# Designing a minibinder for the bacterial DNA starvation/stationary phase protection protein

The target is the DNA starvation/stationary phase protection protein: MSVAEAPAPSAVQDTETAAELQPTLVELIALSLMAKQAHWNVTGPFFRPLHQHFDEIADAARGWADDVAERLEAIGVAADGRAPTVVTTSGLSPMPEGKLDGPTAVSLVTDRMAEIAHRVRHRVRQLDDSDLLSQDVLIEVARGLEKHLWMLREQLTRP

The starting binder is: SPYSFKDQELFDYIRRRIRELSPEEQRKFLPLLEEIEREARANPDAEKEMLAELRALLRRIREARRAQQ

Every structure and binding outcome here is a computer prediction, not a measurement.

1. What happens when the binder takes R62K and Q69R together? R62, in helix 3, forms a salt bridge with the target's D136 and rests against I139, while Q69, at the chain's end, makes no lasting contact. Predicted binding is greatly reduced, and no reliable bound structure emerges. Lysine may lack arginine's reach and broad charged tip, though either substitution could be responsible.

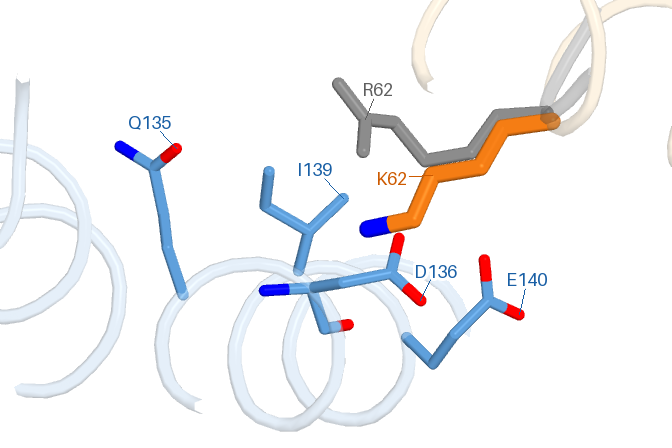
R62K laid onto the earlier design's pose near target Q135, D136, I139 and E140, with the old side chain gray, the new one orange and the target's residues blue. Dashes in these pictures mark polar contacts in a single prediction; the discussion ignores those that don't recur across predictions.

2. How does the binder fare with R17M and R66F? R17, in helix 1, forms salt bridges with the target's D136 and E140, and R66, in helix 3, lies against the like-charged R143. Predicted binding is sharply reduced, leaving the binder's placement uncertain. Removing the charge that meets the acids plausibly outweighs any relief of repulsion, but the effects cannot be separated.

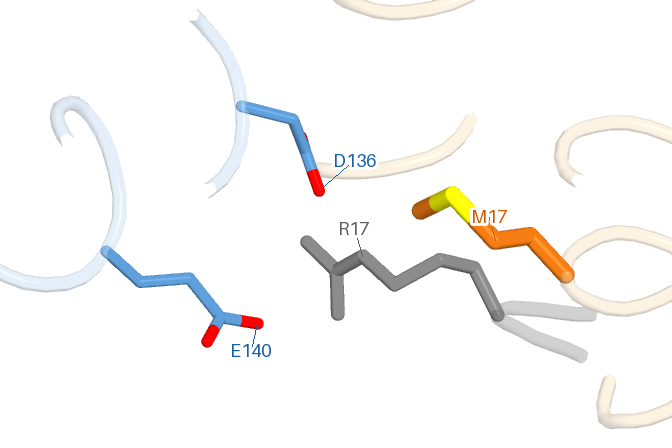
R17M beside target D136 and E140.

3. What does Y13W do alone? Y13, in helix 1, lies against the target's L133 and D136 and hydrogen bonds to D136. The result is greatly reduced predicted binding, with no dependable arrangement of the complex. Tryptophan is bulkier and has no hydroxyl, so it may disturb both the fit and the hydrogen bond.

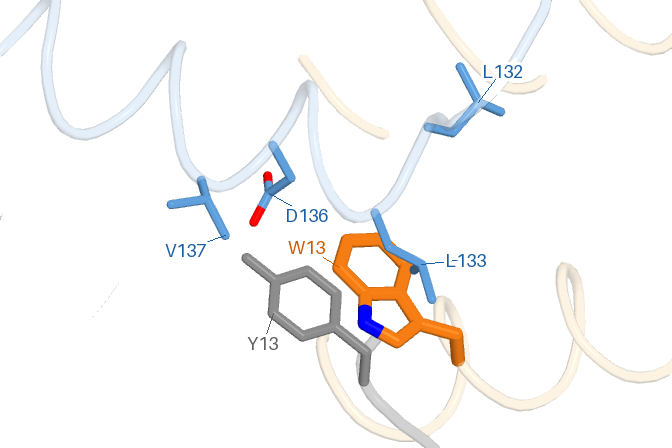
Y13W among target L132, L133, D136 and V137.

4. And Y13F, paired with E9L? Y13 supplies that hydrogen bond, while E9, a turn earlier, forms a salt bridge with the target's R71 and touches L133. Predicted binding is much reduced, and the binder finds no convincing position. Both replacements can pack but give up polar groups, suggesting that hydrophobic contact alone is insufficient here.

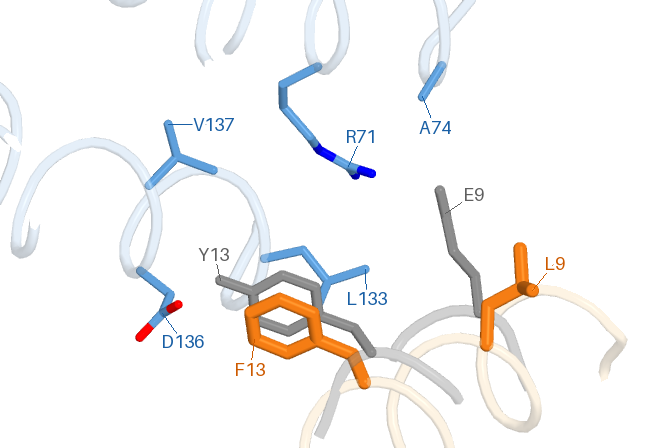
Y13F and E9L near target R71, A74, L133, D136 and V137.

5. What follows from R55K and R65K in helix 3? R55 forms salt bridges with the target's D128 and D129 and leans on L132, whereas R65 only grazes E140. Predicted binding is improved, and this candidate becomes the baseline. K55 keeps the arginine's contacts, and K65 has no persistent partner. Lysine evidently serves at 55, but the contacts do not explain the gain.

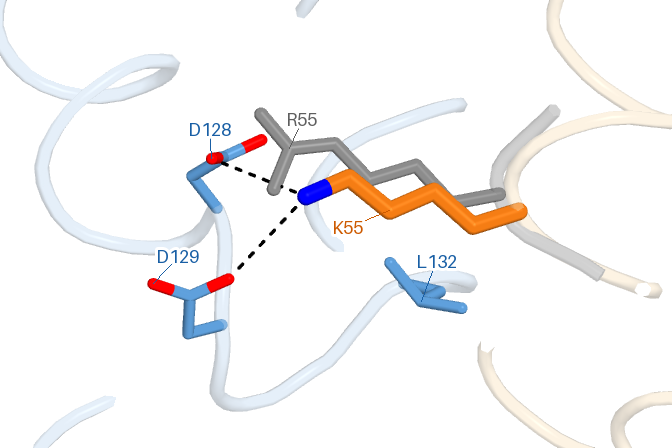
R55K beside target D128, D129 and L132.

6. Suppose Y13L is combined with the reversal K55R? Y13 bonds to the target's D136, and K55 pairs with D128 and D129. Against the new baseline, predicted binding is heavily reduced, and the bound structure is unreliable. Since the starting design accommodates R55, the likelier cause is leucine's lack of a ring and hydroxyl at 13.

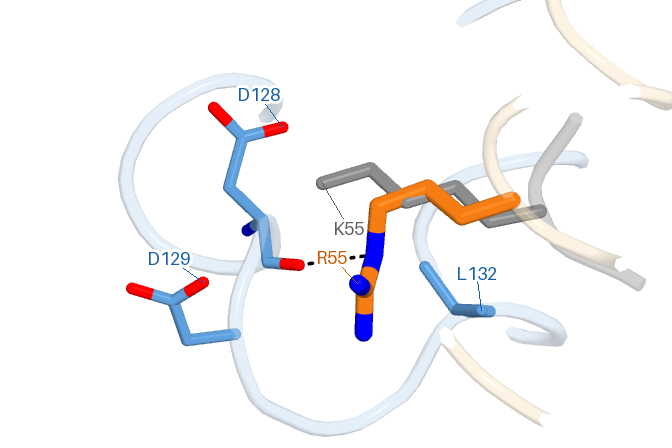
K55R beside target D128, D129 and L132.

7. What comes of L51R? L51, in helix 3, just brushes the target's L132. This candidate shows improved predicted binding and becomes the baseline. R51 packs against L132 and hydrogen bonds to the backbone of S130 in the target's loop. Arginine probably suits this spot because its stem can cover a leucine while its tip reaches a polar, acidic loop.

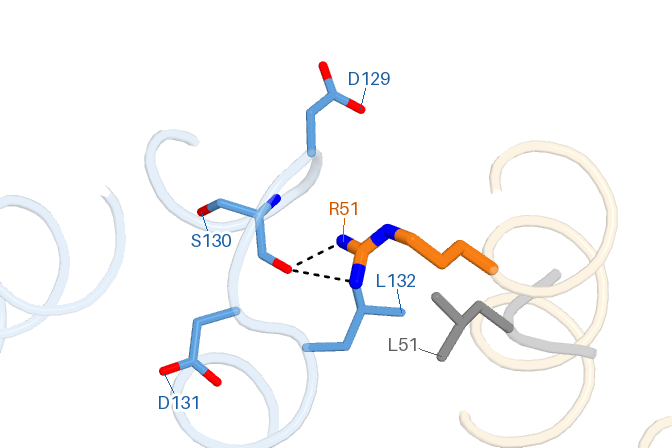
L51R near target D129, S130, D131 and L132.

8. How does L58Y affect the interface? L58, in helix 3, makes only glancing contact with the target's L132 and D136. Predicted binding is greatly reduced, and no trustworthy complex results. A rigid aromatic ring may be too large for this position between the binder's K55 and R62.

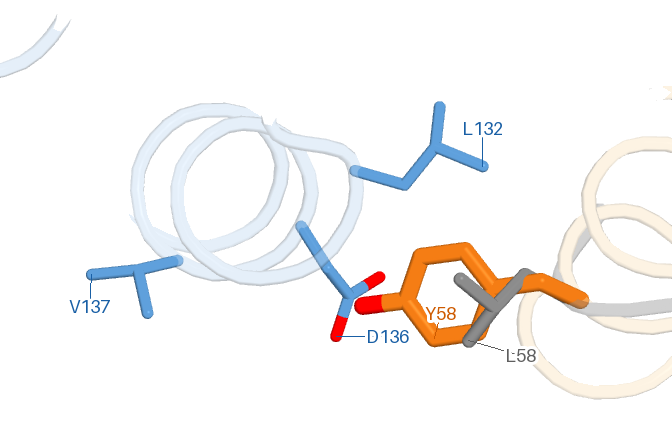
L58Y laid onto the earlier design's pose near target L132, D136 and V137.

9. What about R62H by itself? R62 still pairs with the target's D136 and rests on I139. The outcome is sharply reduced predicted binding, without a well-defined placement. Histidine is shorter and mostly uncharged at neutral pH, so it probably cannot sustain the salt bridge.

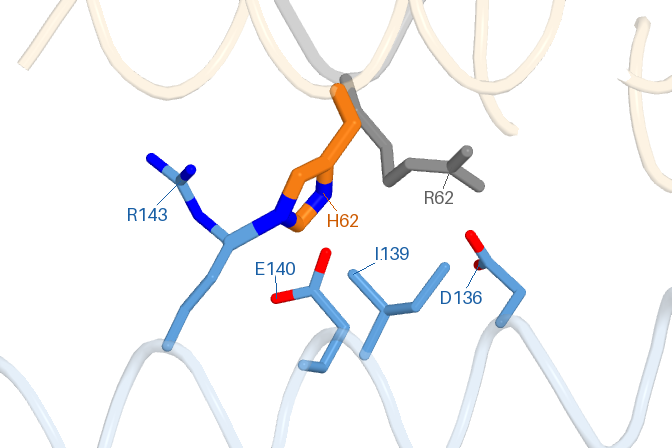
R62H near target D136, I139, E140 and R143.

10. What does E9D do, keeping the charge on a shorter side chain? E9 reaches the target's R71 and touches L133. Predicted binding is greatly reduced. D9 loses the salt bridge and only skims L133, and the binder's R17 stops packing against the target's E140. Reach appears to matter as well as charge.

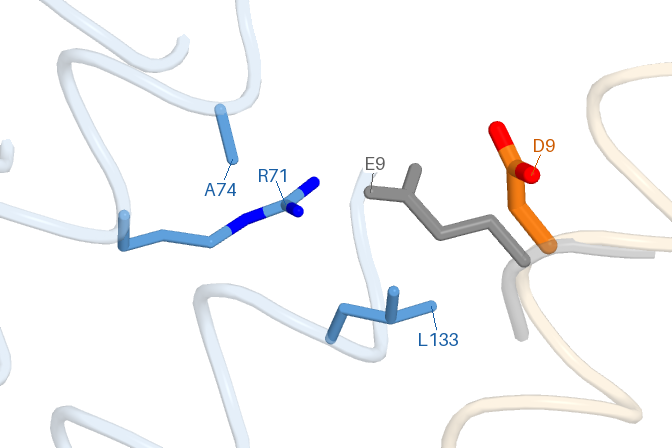
E9D near target R71, A74 and L133.

11. Where do Y3L and L10K lead? Y3, in the binder's opening loop, has no regular partner, while L10, in helix 1, sits against the target's L132 and L133. Predicted binding is improved, and both substitutions enter the baseline. L3 stays clear of the target, and K10 keeps the contact with L133. The binder's Y13 now touches the target's V137, its R51 gains contact with D129 and a hydrogen bond to D128's backbone, and its K55 leaves L132. Lysine's stem may replace some leucine packing while its charge suits the acidic surface, although Y3L could also contribute.

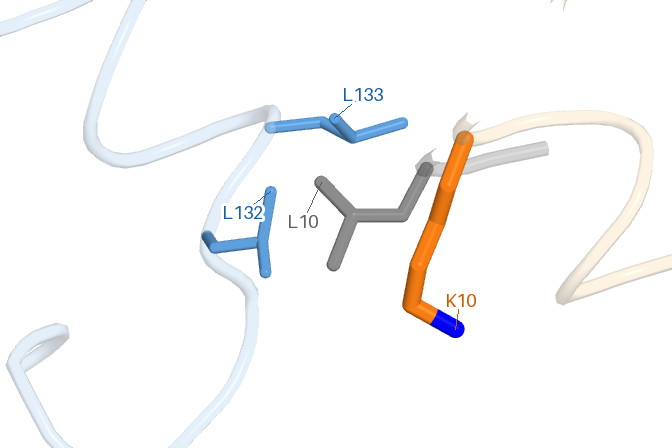
L10K beside target L132 and L133.

12. What if K10L and R51L restore the original leucines? K10 touches the target's L133, while R51 bonds to the backbone of D128 and S130 and lies along D129, S130 and L132. Predicted binding is reduced. L10 and K55 regain the target's L132, and L51 touches only that residue. K55 also loses a hydrogen bond to D128's backbone, and R62 its packing against E140. Extra hydrophobic contact seems a poor exchange for polar bonds to this loop.

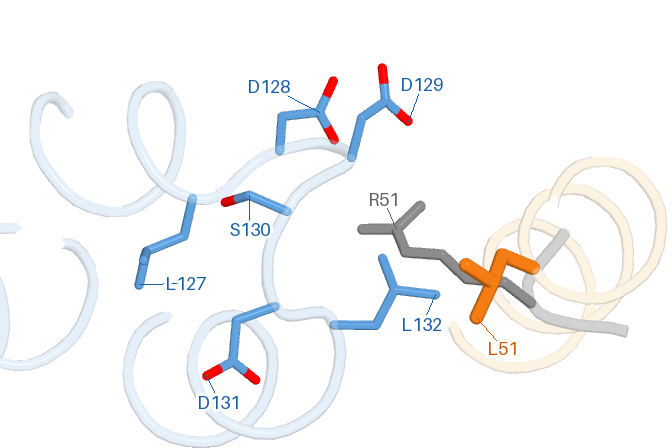
R51L beside target L127, D128, D129, S130, D131 and L132.

13. How do K55W and L58N fare? K55 holds the target's D128 through a salt bridge and a backbone hydrogen bond, and L58 now rests against D136. Predicted binding is much reduced, with the binder's position left in doubt. Tryptophan removes the charge, and asparagine is more polar and less helix-friendly than leucine, so either could be the cause.

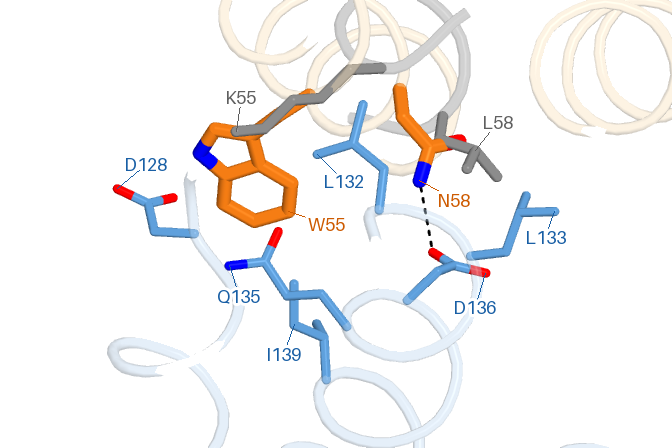
K55W and L58N near target D128, L132, L133, Q135, D136 and I139.

14. What is the effect of L58F alone? The baseline's L58 lies against the target's D136. Predicted binding is greatly reduced, even though F58 touches L132, L133 and D136 and the binder's K55 regains L132. The added contacts do not account for this result. Together with L58Y, it suggests that an aromatic ring fits poorly here.

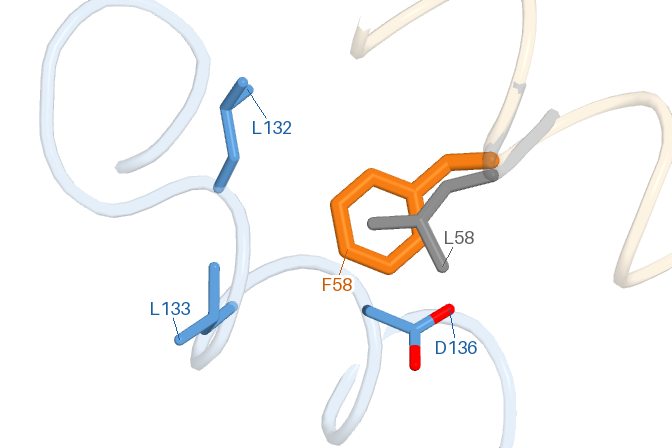
L58F near target L132, L133 and D136.

15. What happens with R17H and R62K? Both arginines form salt bridges with the target's D136. R17 also pairs with E140, and R62 lies against I139 and E140. Predicted binding is steeply reduced, and no credible complex forms. These acids seem to favor arginine's long, charged side chain, though the pairing conceals each substitution's share.

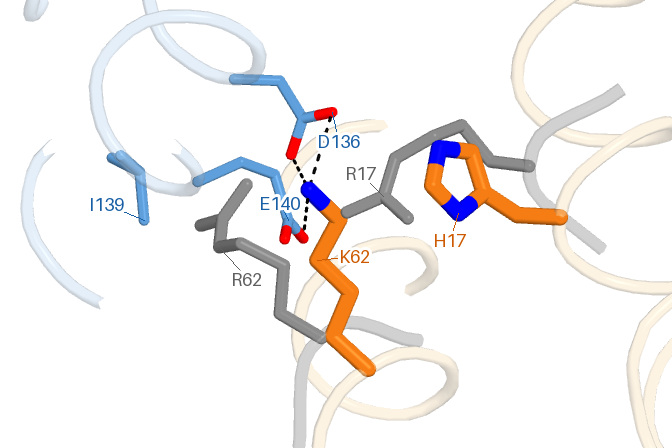
R17H and R62K near target D136, I139 and E140.

16. What does the small side chain of R62S bring? R62 bridges to the target's D136 and covers I139 and E140. Again, predicted binding is greatly reduced. S62 hydrogen bonds to D136 and E140, but the salt bridge and the contact with I139 are gone. Neutral hydrogen bonds apparently cannot replace arginine's charge and long stem.

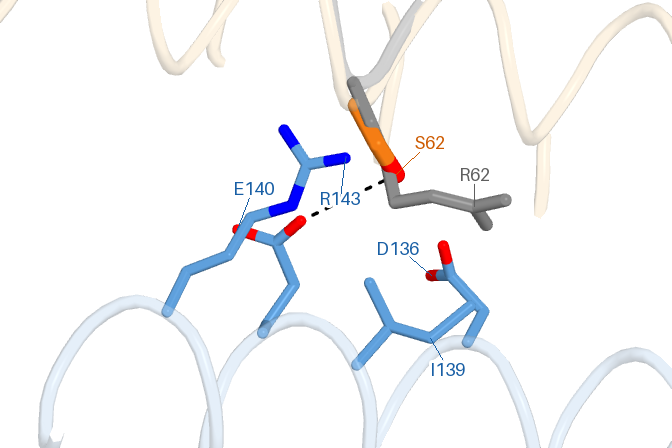
R62S near target D136, I139, E140 and R143.

The best design is candidate 11, which carries Y3L, L10K, L51R, R55K and R65K. Its predicted binding is greatly improved over the start, and its interface is modelled with confidence.

Its sequence is: SPLSFKDQEKFDYIRRRIRELSPEEQRKFLPLLEEIEREARANPDAEKEMRAELKALLRRIREAKRAQQ

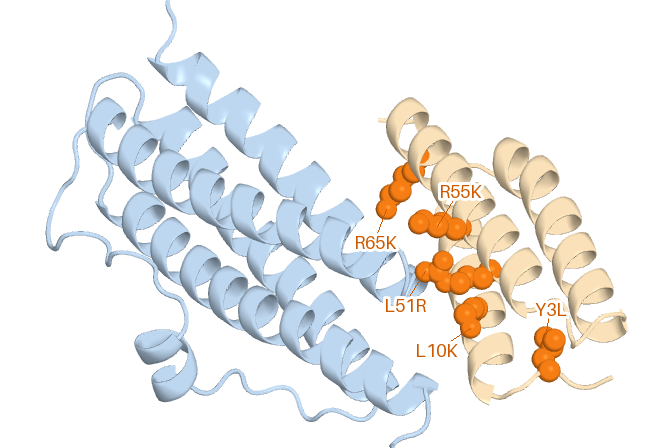
The whole final complex, with the target pale blue, the binder pale orange and the side chains that differ from the start as orange spheres.

What does this target want from a binder? The predictions favor long, charged side chains whose stems cover its hydrophobic residues while their tips meet its acids. Around the target's D136 and E140, they favor arginine at binder positions 17 and 62 and tyrosine at 13, with the evidence at 17 coming only from paired substitutions. The target's loop is well served by R51 reaching the backbone of D128 and S130, and by K55 pairing with D128. In helix 1, the binder's E9 reaches the target's R71, K10 rests on L133, and K6, which is never varied, pairs with D14.

The predictions favor keeping leucine at 58 and avoiding aromatic rings there. They also count against shortening E9, replacing Y13 or R62, and trading polar contacts for hydrophobic ones on the assumption that more packing will help.